Shaping a nanobody against a cystatin domain

An aspartate, a charged residue among largely hydrophobic neighbours, marks the beta-sheet site considered here. It belongs to the target, a cystatin domain-containing protein from Artiodactyla, and the binder is a nanobody of 114 residues. However believable they seem, all the structures and binding outcomes below are computed, not measured.

Target sequence: MTRLWGTYQLLLALLVALVAGQHAHKDTDKVLWELKNVSSSSGNVKQCLWFAMQEYNKDSEDKFFFQVVKVLRVQMQVTDRLEYFIDAEISRTNCRKLPNSNENCVVKNTSKLEKRQMCTFCVGALPWHGYFTVMKKQCVDI

Starting nanobody: QVQLVESGGGLVQAGGSLRLSCAASGSIISFFIMGWYRQAPGKQRELVAAIFPAGSIVYADSVKGRFTLSRDNAKNTVYLQMNSLKPEDTAVYYCNVNDDDKYWGQGTQVTVSS

Numbering is sequential along each chain and follows no antibody scheme. The aspartate is target Asp87, which at the start forms hydrogen bonds with Ala54, Gly55 and Ser56 in the binder's CDR2 loop. In CDR1, binder Phe31 and Ile33 also lie against the sheet. Every mutation is in the binder, and each trial is built on and compared with the best design so far.

Trial 1. How does Phe31Ile + Phe32Tyr affect the binder's affinity for the target?

Result: Predicted affinity decreases. Binder Phe31 rests against target Phe85 and makes a backbone hydrogen bond to target Lys136, whereas Ile31 only grazes that lysine. Position 32 stays marginal with either ring. Losing Phe31 is the likelier cause, though the pair does not isolate it.

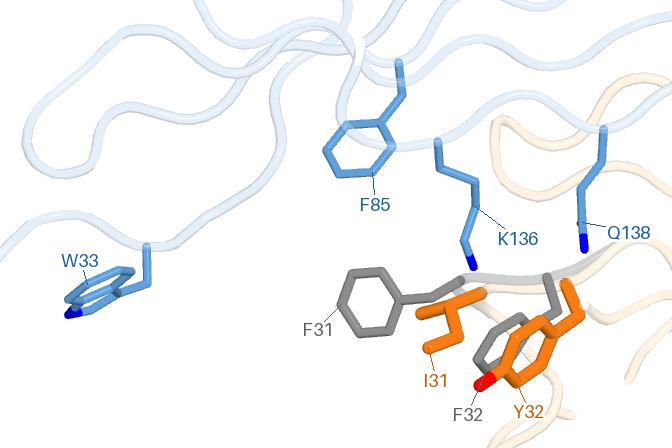
Phe31Ile + Phe32Tyr, with old side chains in gray, new ones in orange, and target Trp33, Phe85, Lys136 and Gln138 in blue. Here and below, any dashes link polar atoms that lie close in one sampled model; the description keeps to bonds found in a majority of the models.

Trial 2. What is the net effect on binding of Phe32Ile?

Result: No net effect is predicted, and the starting design stays. Phenylalanine and isoleucine alike merely brush target Lys136, so there appears to be little here to lose.

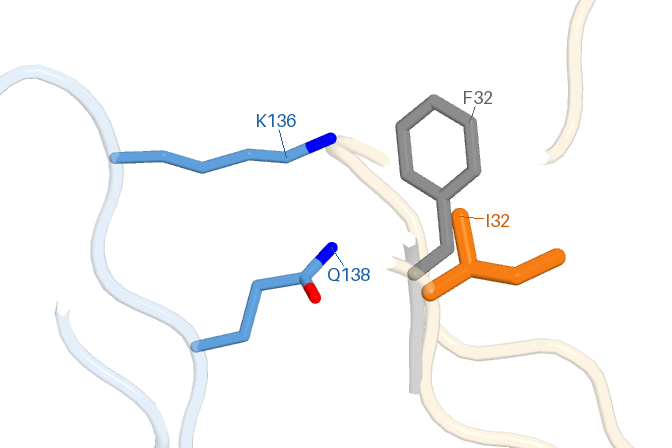
Phe32Ile beside target Lys136 and Gln138.

Trial 3. If Pro53Leu were adopted, would it be worth keeping?

Result: Yes, predicted binding improves, and the mutation is carried forward. Proline touches target Thr120. Leucine keeps that contact, reaches target Phe85 and adds a backbone hydrogen bond to Thr120, while binder Phe52 trades target Cys119 for Thr120. Leucine offers a longer hydrophobic side chain and the backbone NH that proline lacks, and either may help against an exposed strand.

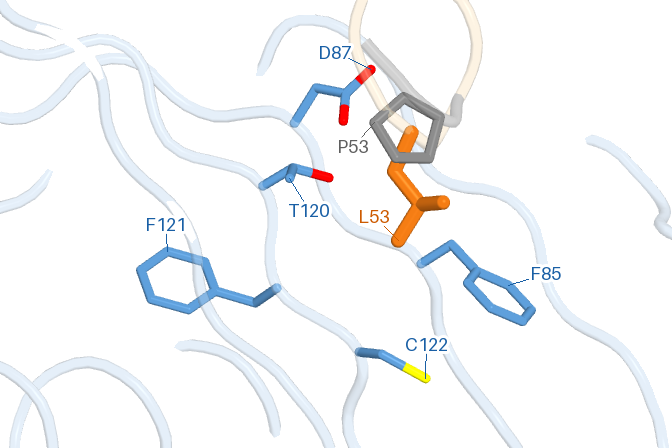
Pro53Leu near target Phe85, Asp87, Thr120 and Cys122.

Trial 4. Is Phe52Leu + Ala54Ser an upgrade?

Result: No, it is a large predicted downgrade. Beforehand, binder Phe52 lies against target Asp87, Met118, Thr120 and Val140, and binder Ala54 nestles among target Arg73, Gln75, Phe85 and Asp87. The variant cannot be placed reliably on the target, so there are no new contacts to explain the loss.

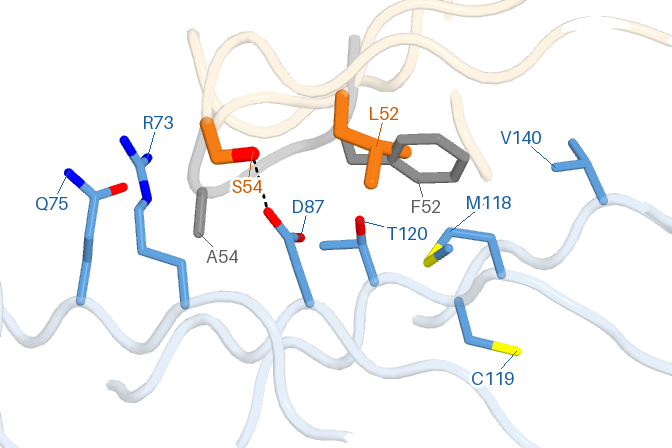
Phe52Leu + Ala54Ser with target Arg73, Gln75, Asp87, Met118 and Val140.

Trial 5. Is Phe52Leu + Ala54Val likely to make the binder stickier?

Result: Yes, it is predicted to be stickier, and both mutations are kept. Val54 retains alanine's neighbours and adds target Val74 and Ile86, while Leu52 meets target Asp87, Met118 and Cys119. Elsewhere, binder Ile33 exchanges target Thr120 for Cys139, and binder Val58 reaches target Ile142.

This variant differs from the previous one only at position 54, so valine is clearly favored over serine, probably because a small hydrophobic branch fills the space better than a hydroxyl. The contribution of Leu52 itself remains unknown.

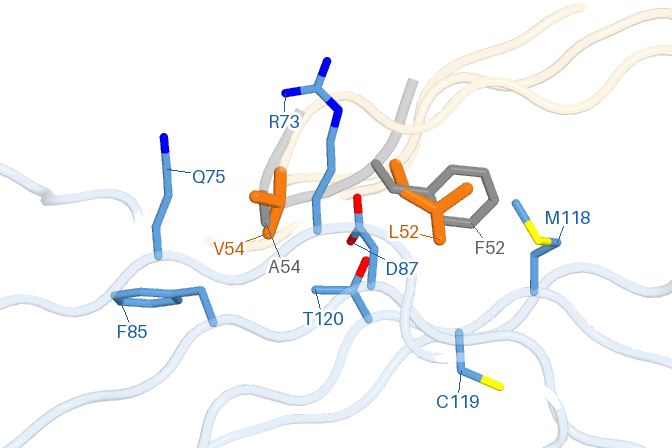
Phe52Leu + Ala54Val with target Arg73, Gln75, Phe85, Asp87 and Met118.

Trial 6. What does Ala50Leu + Ser56Trp do to affinity?

Result: Computed affinity decreases. Leu50 makes fuller contact with target Val140 than alanine does. Trp56 stays against target Leu72 and Asp87 but gives up serine's side-chain hydrogen bond to the aspartate, and the binder also loses contacts with target Cys119, Cys139 and Ile142. The missing hydroxyl, the added bulk or both could be responsible.

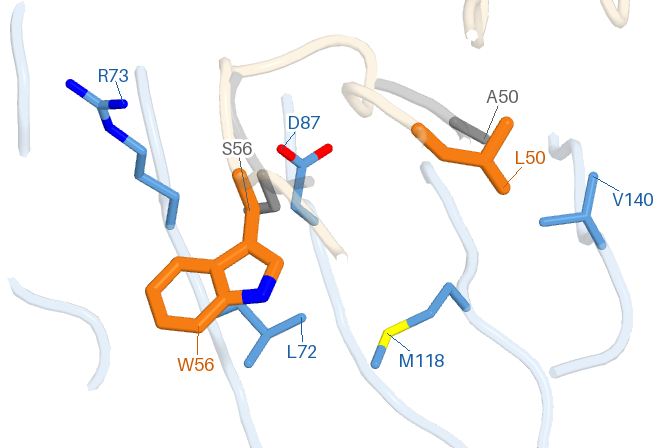
Ala50Leu + Ser56Trp near target Leu72, Asp87, Met118 and Val140.

Trial 7. What is the net effect when the best design so far receives Leu52Asp?

Result: A large net loss in binding is predicted. Leu52 sits against target Asp87, Met118 and Cys119. With aspartate there, the binder is modelled in a different pose, where residue 52 touches target Phe65 and Leu98 and hydrogen bonds to the latter's backbone. A carboxylate is plausibly unwelcome between the target's negative Asp87 and greasy Met118.

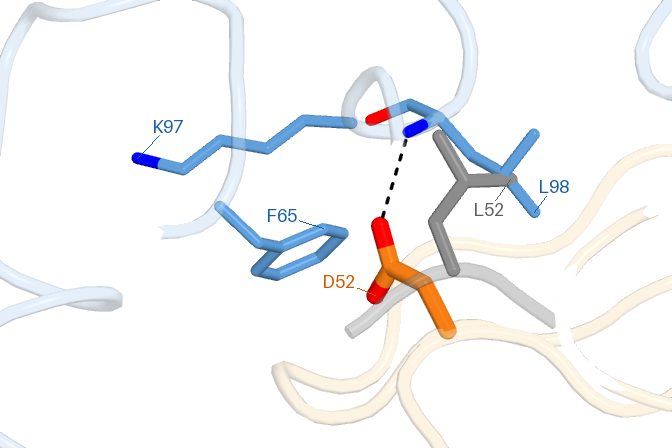
Leu52Asp with target Phe65, Lys97 and Leu98, the old binder laid onto the new pose.

Trial 8. Would Phe31Ile + Ser56Gly be worth keeping for binding purposes?

Result: No, predicted binding declines sharply. In the best design so far, Phe31 contacts target Thr120, Cys122 and Lys136 through Gln138, but Ile31 finds no lasting partner. Gly56 preserves the backbone hydrogen bond to target Asp87 while losing serine's side-chain bond and its contact with target Leu72. Both mutations remove interactions, so neither can take the blame alone.

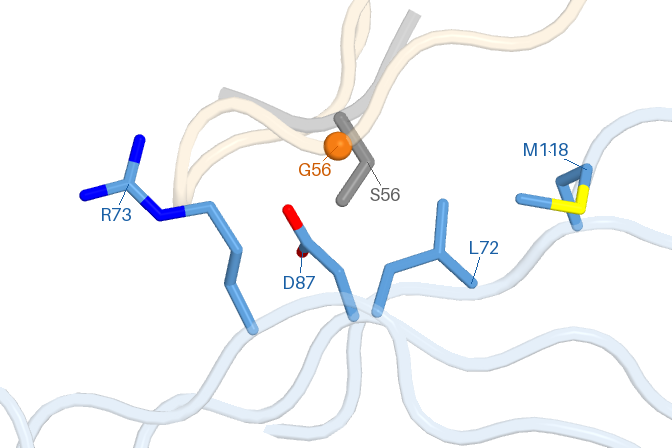
Ser56Gly beside target Leu72, Arg73, Asp87 and Met118.

Trial 9. Is Val58Tyr an upgrade?

Result: Yes, it is a predicted upgrade, and it joins the best design so far. Valine and tyrosine both lean on target Met118 and Ile142, so the partners alone do not explain the gain. The broad ring may simply cover these hydrophobic side chains more fully.

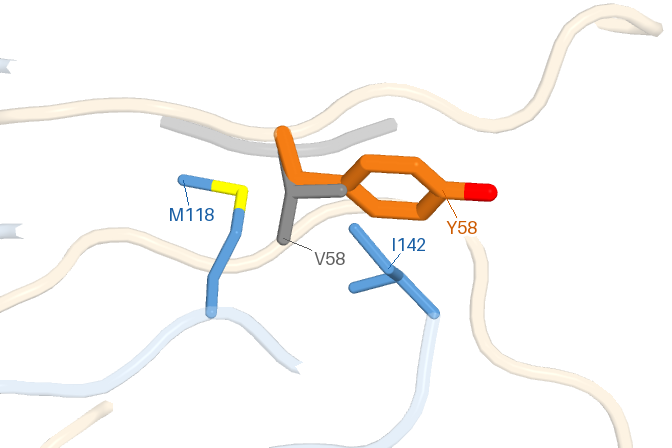
Val58Tyr beside target Met118 and Ile142.

Trial 10. Is Val54Tyr likely to make the binder stickier toward the target?

Result: No, it is expected to be far less sticky. Val54 fits among target residues 73 to 75 and 85 to 87, whereas tyrosine lies on target Phe85, Thr120 and Cys122. Binder residues 54 and 55 lose their backbone hydrogen bonds to target Asp87, and binder Leu53 loses its bond to target Thr120. The ring seems too large for valine's niche, and new backbone bonds from CDR1 to target Gln138 do not compensate.

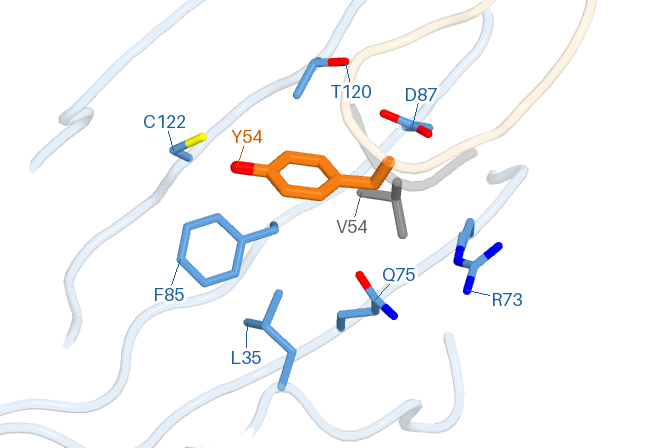
Val54Tyr with target Arg73, Phe85, Asp87, Thr120 and Cys122.

Trial 11. What effect does Phe32Asn have on affinity?

Result: There is no discernible effect on predicted affinity, and Phe32 stays. Phenylalanine has no consistent partner here, while asparagine hydrogen bonds to target Lys136 and Gln138. Binder Ile33 and Leu47 also gain contacts, but binder Leu53 leaves target Phe85. The changes may cancel, or the new polar bonds may only replace bonds to water.

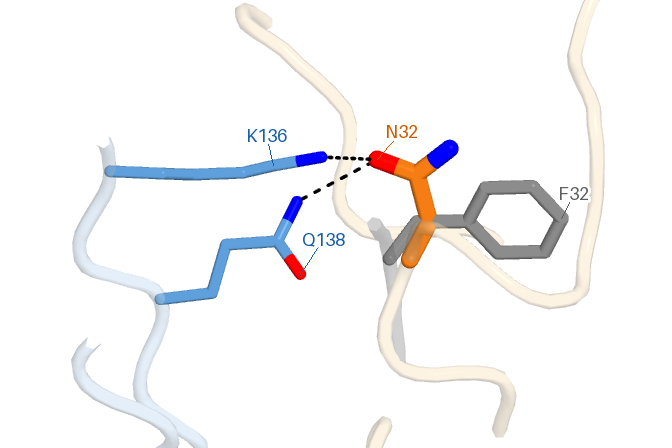
Phe32Asn beside target Lys136 and Gln138.

Trial 12. On balance, what does Val54Lys do to binding?

Result: The prediction is a large net loss. Val54 is closely surrounded, with backbone hydrogen bonds to target Arg73 and Asp87, and the lysine variant yields no trustworthy arrangement to compare. Although that aspartate might look like a salt-bridge partner, a long charged chain probably fits poorly in this small space, especially beside the arginine.

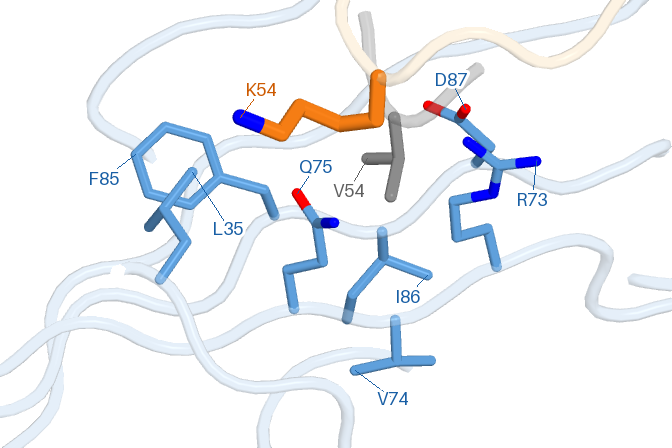
Val54Lys with target Arg73, Val74, Gln75, Phe85, Ile86 and Asp87.

Trial 13. If Ile29Val were adopted, would it be worth keeping?

Result: Not especially; modelled binding barely changes, and Ile29 remains. Neither side chain at this CDR1 position stays in touch with the target, which is presumably why trimming one carbon matters so little.

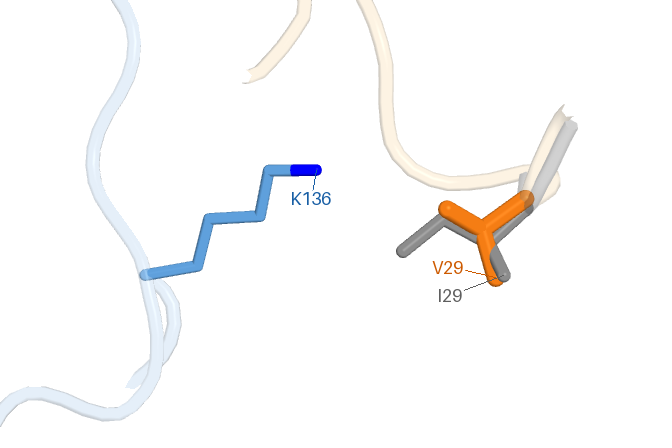
Ile29Val with target Lys136.

Trial 14. Is Leu52Trp + Val54Lys an upgrade?

Result: No, a severe downgrade is predicted. Binder Leu52 and Val54 both sit against target Asp87, and with the two enlarged, no dependable complex emerges. Lys54 alone already has this effect, so the trial says little about tryptophan at position 52.

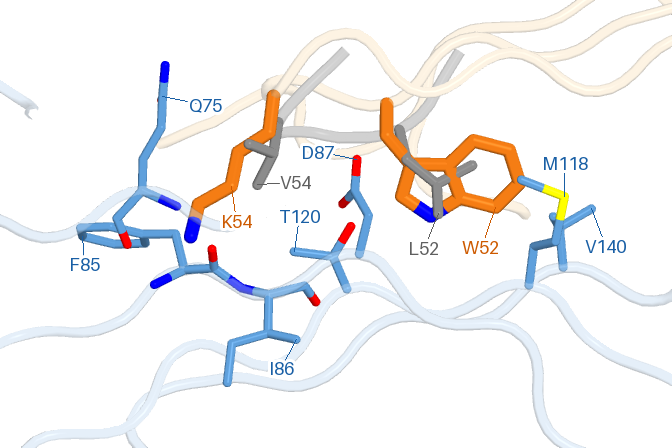
Leu52Trp + Val54Lys laid onto the earlier design's pose, with target Gln75, Phe85, Asp87, Met118 and Val140.

Trial 15. Is Asp100Gly likely to make the binder stickier?

Result: No, binding is expected to be about unchanged, and Asp100 stays. This CDR3 aspartate only skims target Lys136 and Gln138, and glycine skims just the glutamine. Binder Leu53 also parts from target Phe85, at no evident cost. The acidic side chain seems too peripheral to contribute much.

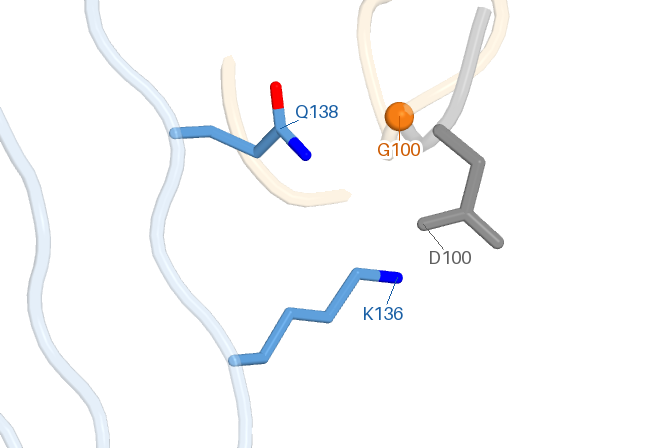
Asp100Gly near target Lys136 and Gln138.

The best design overall comes from trial 9 and carries Phe52Leu + Pro53Leu + Ala54Val + Val58Tyr, all in CDR2. It is predicted to bind far better than the starting nanobody, and its interface is modelled with confidence.

Final nanobody: QVQLVESGGGLVQAGGSLRLSCAASGSIISFFIMGWYRQAPGKQRELVAAILLVGSIYYADSVKGRFTLSRDNAKNTVYLQMNSLKPEDTAVYYCNVNDDDKYWGQGTQVTVSS

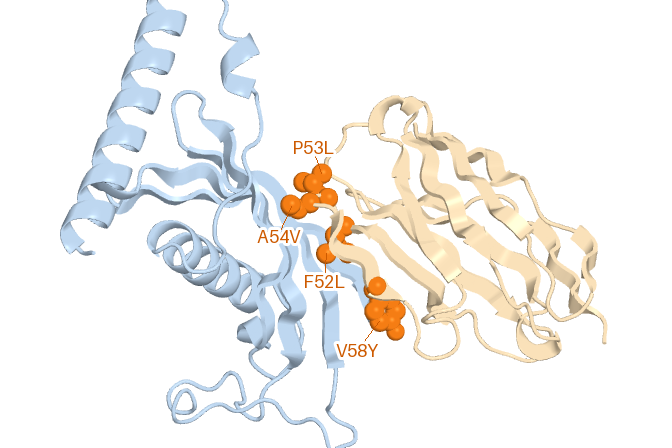
The whole final complex, with the target in pale blue, the binder in pale orange and the side chains that differ from the start as orange spheres.

The predictions favor a binder whose CDR2 holds target Asp87 through the backbone of residues 54 to 56 and the hydroxyl of Ser56, with hydrophobic side chains around those bonds. Binder position 54 does best with compact, nonpolar valine. Leucine suits position 53, against target Phe85 and Thr120, and tyrosine suits position 58, over target Met118 and Ile142. Position 52 accommodates a hydrophobic residue such as leucine or phenylalanine.

Outside that loop, binder Ile33 and Asn98 engage target Cys139, and binder Asp99 forms a salt bridge with target Lys136, though no trial tests these three. Binder positions 29, 32 and 100 appear indifferent to the single mutations tried, even when new hydrogen bonds form.

The predictions argue against an acid at position 52 and against serine, lysine or tyrosine at position 54. They also favor leaving binder Phe31 and Ser56 alone, with less certainty, since each is changed only as part of a pair and Phe31 is not among the final model's main contacts.